Researcher: The target is a transcription regulator PadR N-terminal domain-containing protein.

Target sequence: MALRHAVLAALLDGEFSGYQLAKAFDIGVANFWHALPQQLYAELAKLEKDGLVAGRQVVQETRPNKRLFHVTDAGRAELETFAAATAKPSFIRDDLLVKVQAADRIGTAPVIGQLEERAAAADAKIELLGALLRQLRGDRDEDDFLLHGERIGPYLTCLRGLAFEREHRDWCRRIAAVLRERHRADAER

Starting minibinder: SNSKEKDKKNSKELIKVLKKFLKGKDSSFADDFFDDDDFDPDEVKKFAEAVVILYTVFGYGYYYDDD

Folding the sequences together gives this model.
């Protein structure tokens, strides 16, 4: 799966400037992804060259002019082709897992700190994802929104993010507690 | 019903959380884009959709095909 399809999906229901997409990109991928705004801007340029998105200029009195991008019919067709294709498995690289796996052989103190930092970051993301869910659903009952909402795709992926961050936070806290208990037990021997 | 008032409440909450989340970054964008008291709930909802798509796709399942 290429960055192009994520950008096309983000533009399905609205026009955004490259700056707005870059900021949403920063919010959305802050601690999981190392892609730079340059990659997003390069992708937008490539999509426009290929006719999958189109830009229009908006004149502004007190700020530089901006370009708003929208998905074209060709861009929607590209997404349809992508959706019909078999999904490749995702790959996750997480240095913390290597550190946790080795912690009982090479030292636990730095790993405990990193687990606690990760849990705090997950708490912040849980708060953000909760606010996003409420914005998307409004005050509708969740089951009603899921069955009858006009646009549930973003809500479904937000639920996936929330489930991940809750599990990750709980795992980090549990493992930090295990390692702290072992460290205390060793010191008391 | 009071759906407009509830939409504005949810948008205000989201703006507050976004500002808090961005505080450790160059975070003036949220202040510039979303005024706490003068915003369009529909535009906040559209931005929230973009954030969710980019966040969840890149955070939990996206990987480079070119690697």

Modeller: Every structure and effect on binding here is computed, not measured.

Researcher: The first step gives the binder isoleucine in place of Val17, serine for Lys20, tryptophan for Phe33 and leucine for Phe58. On the target, Lys20 pairs with Glu127, and Phe58 lies among Leu3, Ala6, Phe25, Val29 and Trp33. Would this strengthen the grip?

Modeller: No, predicted binding stays roughly where it was, so the start remains the parent. The salt bridge goes and Leu58 no longer reaches the target's Val29 or Trp33, apparently at little net cost.

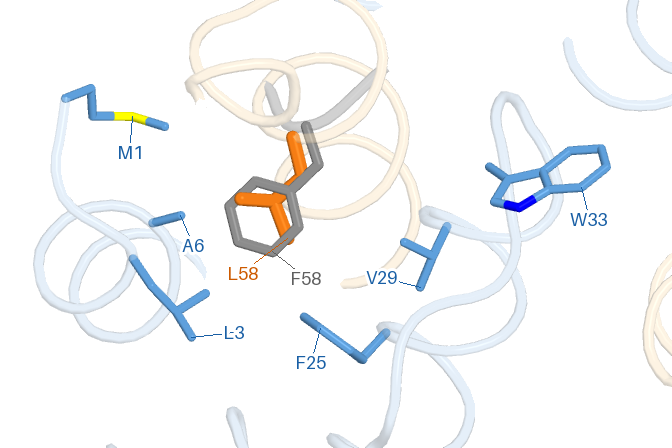
Leucine in place of Phe58 near target Leu3, Ala6 and Phe25, with the old side chain gray, the new orange and target residues blue. In every panel, a dashed line is a polar contact in that particular model; the discussion ignores those that don't recur across predictions.

Researcher: Take isoleucine in place of Lys6, glutamine for Lys25, arginine for Lys45 and phenylalanine for Leu54. Leu54, in the third helix, touches the target's Ala6, Ala10, Ala24 and Phe25. Should we expect improvement?

Modeller: Yes, improvement is expected, and this becomes the parent. Phe54 adds target Val7 and Leu21. The ring plausibly fills that hydrophobic pocket better, though the substitutions share the credit.

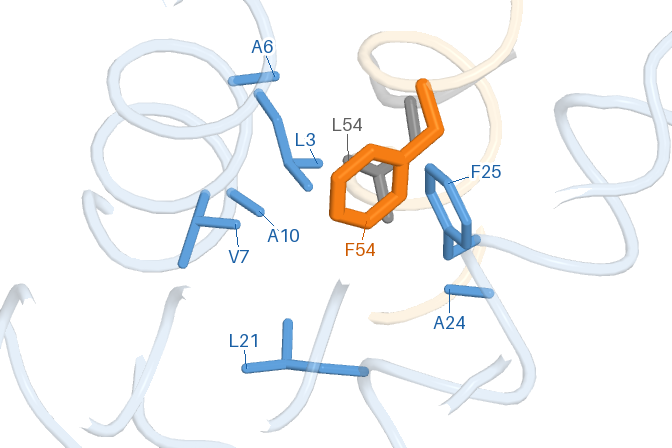
Phenylalanine in place of Leu54 among target Ala6, Val7, Ala10, Leu21, Ala24 and Phe25.

Researcher: Would isoleucine in place of Val17 and leucine for Glu49 disrupt binding? Val17 meets the target's Glu127, Leu128 and Ala131, while Glu49 sits near its like-charged Asp13.

Modeller: No, predicted binding looks undisturbed, and the parent stays. Leu49 removes the repulsion and touches target Leu136, but Ile17 loses Ala131. The effects may cancel, or both be small.

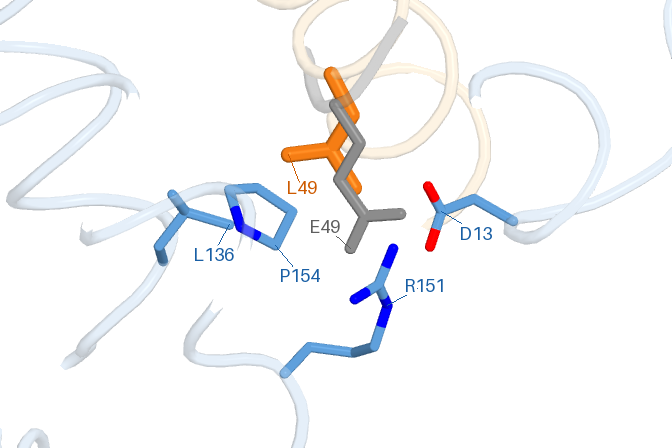
Leucine in place of Glu49 near target Asp13, Leu136 and Pro154.

Researcher: Is binding preserved, improved or reduced with tyrosine in place of Phe21 and isoleucine for Tyr55? Phe21 touches the target's Ile27 and Leu128. Tyr55 touches its Gly28, Lys125 and Leu129, and hydrogen-bonds to Glu165.

Modeller: Improved, by prediction, and both substitutions carry forward. Tyr21 extends to target Ala124 and Lys125, while Ile55 keeps only Gly28. Less bulk at 55 may let the other ring settle, but neither change is isolated.

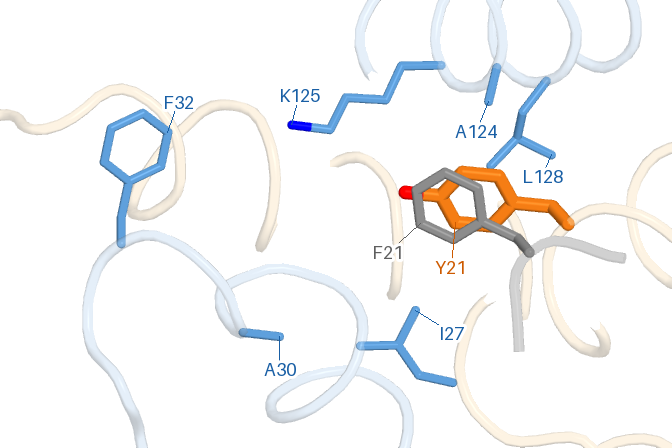
Tyrosine in place of Phe21 near target Ile27, Ala124, Lys125 and Leu128.

Researcher: How would you characterise tyrosine in place of Ser3 with lysine for Ile53? Ser3 grazes the target's Asp139, and Ile53 its Ala6, Ala9 and Ala10.

Modeller: The modelled bound state is destabilised, so we keep the parent. Tyr3 finds no lasting partner. Lys53 gains a salt bridge to target Asp13 but also approaches Arg151. Repulsion, and a charge beside alanines, may outweigh the new pairing.

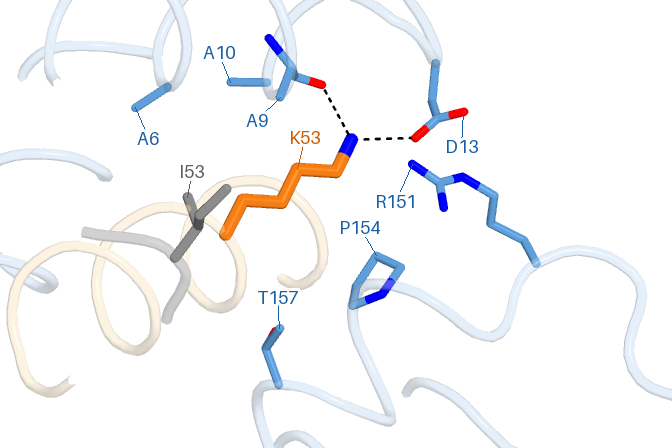
Lysine in place of Ile53 near target Ala9, Ala10, Asp13 and Arg151.

Researcher: Do we lose affinity with asparagine in place of Asp36, lysine for Phe54, histidine for Phe58 and glutamate for Asp66? Asp36 pairs with the target's Arg63, and both rings touch its Ala6 and Phe25.

Modeller: Yes, predicted affinity falls steeply, and the parent stands. The salt bridge disappears, Lys54 loses target Ala6 and Ala24, and His58 loses Phe25, Val29 and Trp33. Polar groups in this greasy pocket probably shed water without compensation.

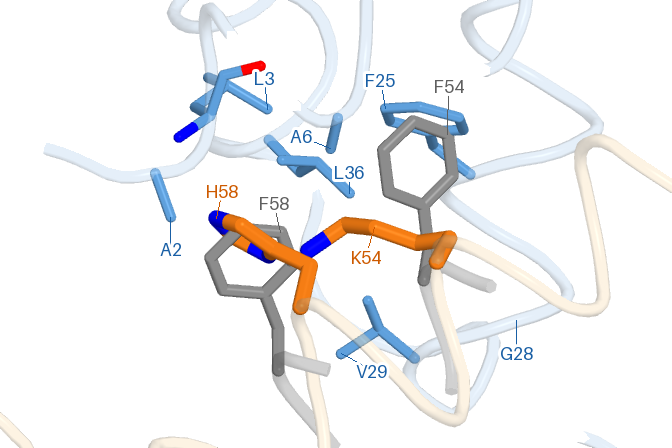
Lysine in place of Phe54 and histidine for Phe58 near target Leu3, Ala6, Phe25 and Val29.

Researcher: Would glutamine in place of both Ser11 and Arg45, proline for Ala48 and alanine for Asp66 tighten the grip? Arg45 lies against the target's Gln135, and Ala48 against its Leu132.

Modeller: No, the predicted grip weakens, so these are dropped. The binder shifts, and its Tyr21 and Leu22 leave target Ile27. Proline lacks a backbone hydrogen-bond donor and may distort the third helix.

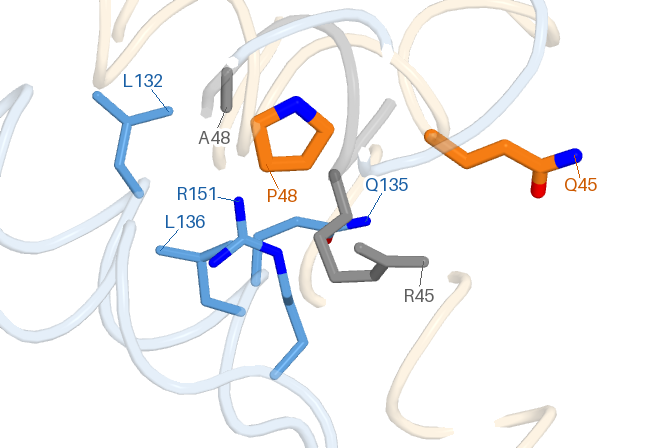
Glutamine in place of Arg45 and proline for Ala48 near target Leu132, Gln135 and Leu136.

Researcher: Consider isoleucine in place of Glu13, phenylalanine for Leu14, arginine for Tyr21 and valine for Ile53. Glu13 pairs with the target's Arg134, and Tyr21 spans its Ile27, Ala124, Lys125 and Leu128. Should the binder improve?

Modeller: No, expect a decline, leaving the parent unchanged. Both Ile13 and the binder's Asn10 lose hold of target Arg134, while Arg21 gives up Ala124 and Lys125. Any of these losses could contribute.

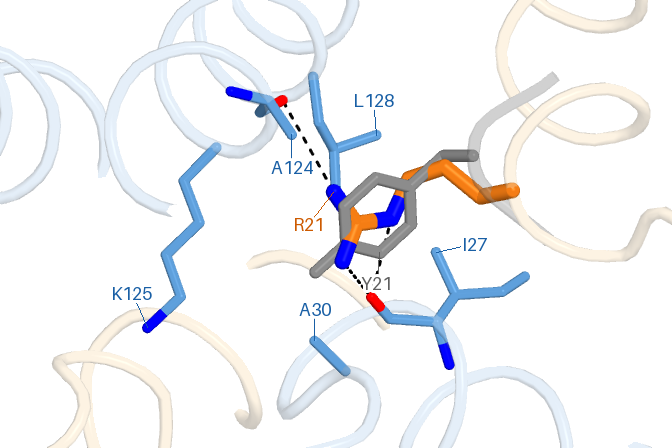
Arginine in place of Tyr21 near target Ile27, Ala124, Lys125 and Leu128.

Researcher: Would leucine in place of Ile55 and isoleucine for Tyr60 disrupt binding? Ile55 touches the target's Gly28. Tyr60, in a loop, covers its Gly161 and Phe164 and hydrogen-bonds to Glu165.

Modeller: No, modelled binding looks undisturbed, and the parent stays. Leu55 adds target Leu128 and Leu129. Ile60 keeps those neighbours without the hydrogen bond, suggesting that nonpolar coverage can suffice.

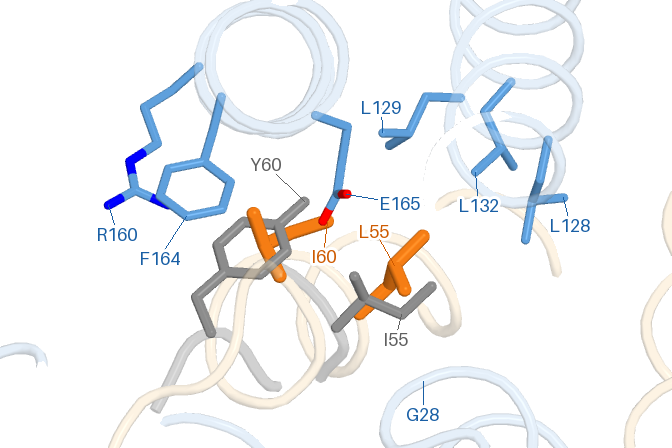
Isoleucine in place of Tyr60 and leucine for Ile55 near target Gly28, Leu129, Phe164 and Glu165.

Researcher: Next is phenylalanine in place of both Tyr21 and Ile55, glycine for Asp26 and leucine for Phe33. The binder's Asp26 pairs with the target's Lys23, and Phe33 brushes its Gln20. Is binding preserved, improved or reduced?

Modeller: Preserved, in the prediction, with no change of parent. Phe21 keeps the tyrosine's partners, so the hydroxyl seems dispensable. Phe55 reaches more of the target, including Leu128 and Leu129, perhaps offsetting the lost salt bridge.

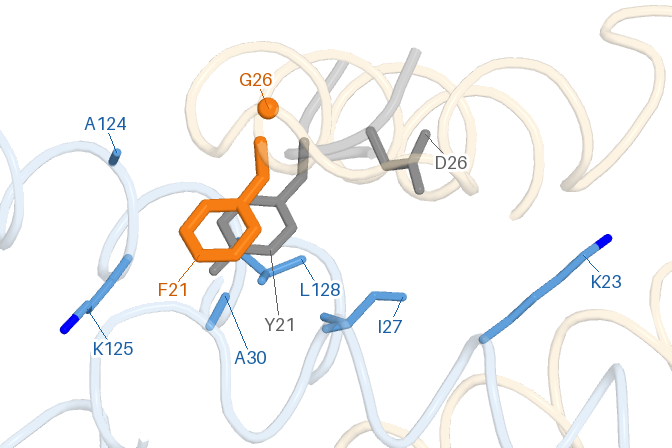
Phenylalanine in place of Tyr21 and glycine for Asp26 near target Lys23, Ile27 and Leu128.

Researcher: What is the impact of phenylalanine in place of Lys20, asparagine for Phe29, lysine for Tyr63 and methionine for Tyr64? Lys20 pairs with the target's Glu127, Phe29 rests on its Tyr19, Lys23 and Ile27, and the tyrosines only skim it.

Modeller: The predicted bound state is destabilised, and the parent is kept. Phe20 has no lasting contact, and Asn29 merely grazes target Lys23. Losing Lys20 was tolerated earlier, so the missing ring at 29 is a likelier cause, though unproven.

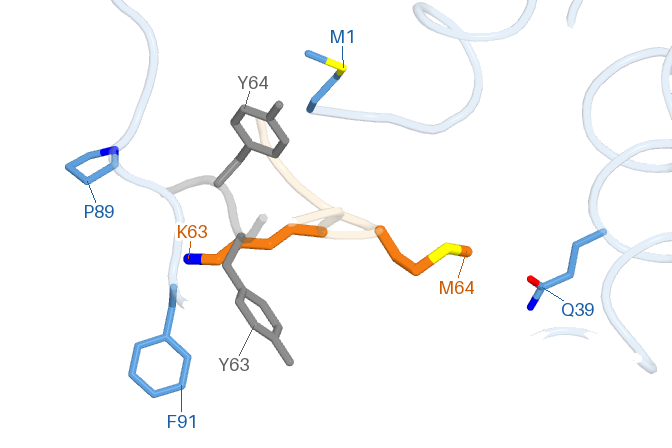
Lysine in place of Tyr63 and methionine for Tyr64 near target Pro89 and Phe91, with the old binder laid onto the new pose.

Researcher: With arginine in place of Glu13 and asparagine for Asp26, which pair with the target's Arg134 and Lys23 respectively, do we lose affinity?

Modeller: Yes, predicted affinity falls, so neither is kept. Both salt bridges vanish, as does binder Asn10's hydrogen bond to the target's Arg134 backbone. Since glycine was tolerated at 26, placing a positive charge near Arg134 is the stronger suspect.

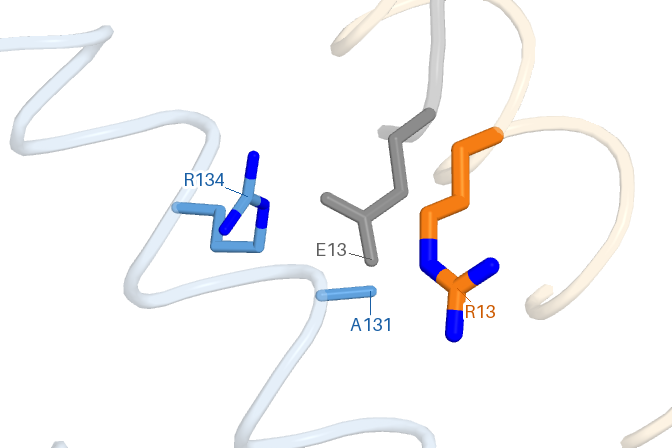
Arginine in place of Glu13 near target Ala131 and Arg134.

Researcher: Would tyrosine in place of Val17 and asparagine for Tyr60 strengthen binding? Val17 touches the target's Glu127, Leu128 and Ala131, and Tyr60 its Gly161, Phe164 and Glu165.

Modeller: No, binding is predicted to weaken, and the parent holds. Tyr17 loses target Leu128, and Asn60 retains only Phe164. Isoleucine was tolerated at both positions, so tyrosine may be too bulky at 17, or asparagine too polar at 60.

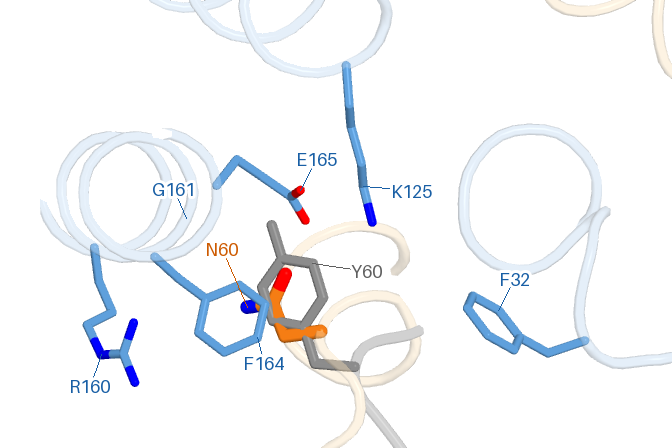
Asparagine in place of Tyr60 near target Gly161, Phe164 and Glu165.

Researcher: Take valine in place of both Phe39 and Thr56, isoleucine for Glu49 and asparagine for Asp66. Glu49 is near the target's Asp13, Thr56 grazes its Thr157, and the others contribute little contact. Should we expect improvement?

Modeller: Yes, improvement is expected, and this is the new parent. Ile49 meets target Asp13 without repulsion, Val56 settles against Thr157 and Arg160, and binder Asp35 gains a salt bridge to target Arg63. The earlier step with leucine at 49 was neutral, so charge removal may not be the whole explanation.

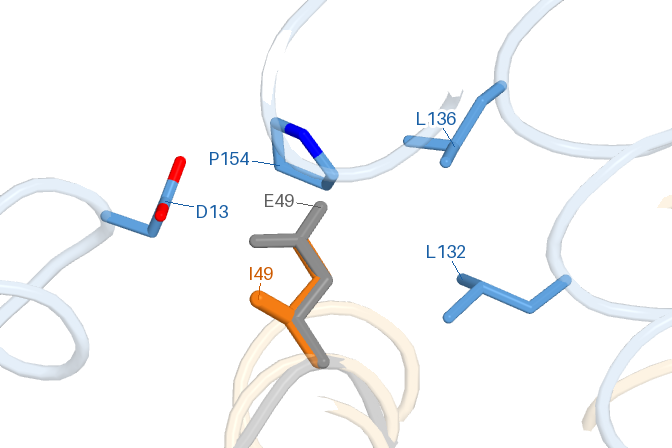
Isoleucine in place of Glu49 near target Asp13, Leu132 and Pro154.

Researcher: Would asparagine in place of Asp7, glutamate for Gln25, valine for Ile53 and leucine for Tyr64 disrupt binding? Gln25 touches the target's Ile27, Ile53 skims its Ala6, Ala9 and Ala10, and Tyr64 meets its Phe91.

Modeller: Yes, predicted binding suffers, and the parent stays. Glu25 leaves target Ile27, and binder Leu18 loses target Leu128. Yet Val53 and Leu64 keep contact and new hydrogen bonds appear, so the cause is unclear.

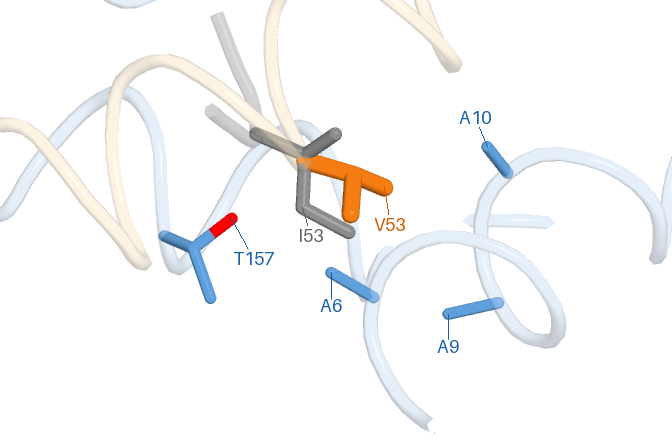
Valine in place of Ile53 near target Ala6, Ala9 and Ala10.

Researcher: Consider valine in place of Leu14, lysine for Tyr21, tyrosine for Phe47 and isoleucine for Val51. Leu14 and Tyr21 line the target helix running through Ala124 to Gln135, and Phe47 and Val51 touch its Ala24. Is binding preserved, improved or reduced?

Modeller: Greatly reduced, by prediction, so all are discarded. Val14 keeps its partners, but Lys21 loses target Ala124 and Lys125, and Tyr47 loses Lys23 and Ala24. As with arginine, a positive charge probably replaces the ring at 21 poorly, though never as the sole change.

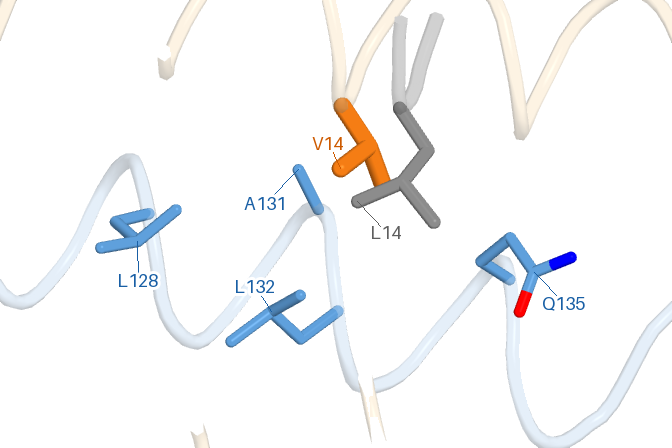
Valine in place of Leu14 near target Ala131, Leu132 and Gln135.

Researcher: How would you characterise leucine in place of Phe33 with glutamine for Asp67? Phe33 brushes the target's Gln20, and Asp67 has no stable partner.

Modeller: The modelled bound state is destabilised, and the parent remains. Leu33 touches target Gln20, and Gln67 stays free. Leucine at 33 also appeared in a neutral step, and these contacts don't explain the decline.

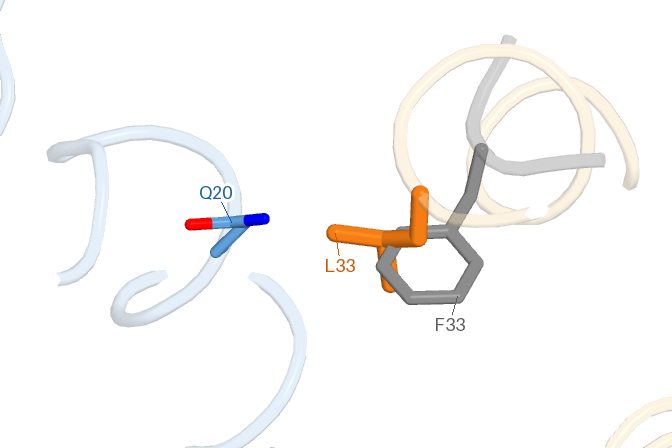
Leucine in place of Phe33 near target Gln20, with the old binder laid onto the new pose.

Researcher: Which design is best overall?

Modeller: The parent from the step that introduced Ile49 and Val56. It also carries Ile6, Tyr21, Gln25, Val39, Arg45, Phe54, Ile55 and Asn66. Its interface is confidently modelled, and its predicted binding is far better than the start's.

Final sequence: SNSKEIDKKNSKELIKVLKKYLKGQDSSFADDFFDDDDVDPDEVRKFAIAVVIFIVVFGYGYYYDND

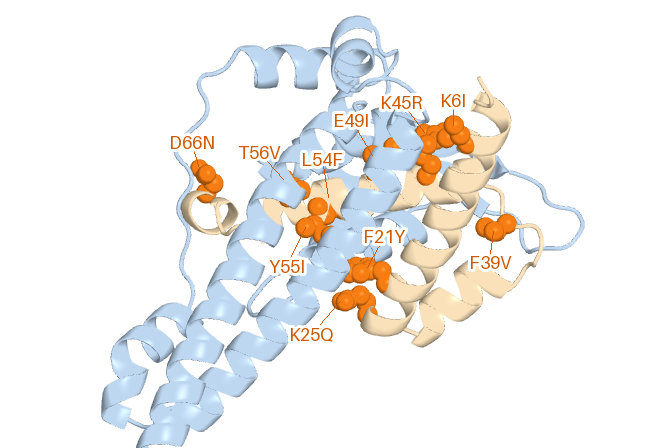
The whole final complex, target pale blue and binder pale orange, with side chains that differ from the start as orange spheres.

Researcher: What does this target want from a binder?

Modeller: The predictions favor a largely hydrophobic third helix: phenylalanine at 54 and phenylalanine or leucine at 58 in the pocket around target Ala6 and Phe25, with nonpolar residues at 49, 55 and 56. They favor an aromatic ring at 21 between target Ile27 and Leu128, compact nonpolar residues at 14 and 17, a ring at 29, and tyrosine or isoleucine at 60 against target Phe164. At the edge, they favor glutamate at 13 facing target Arg134.

They disfavor positive charges at 13, 21, 53 and 54, polar replacements at 29, 58 and 60, and proline at 48. Because the substitutions came in groups, each preference is an inference.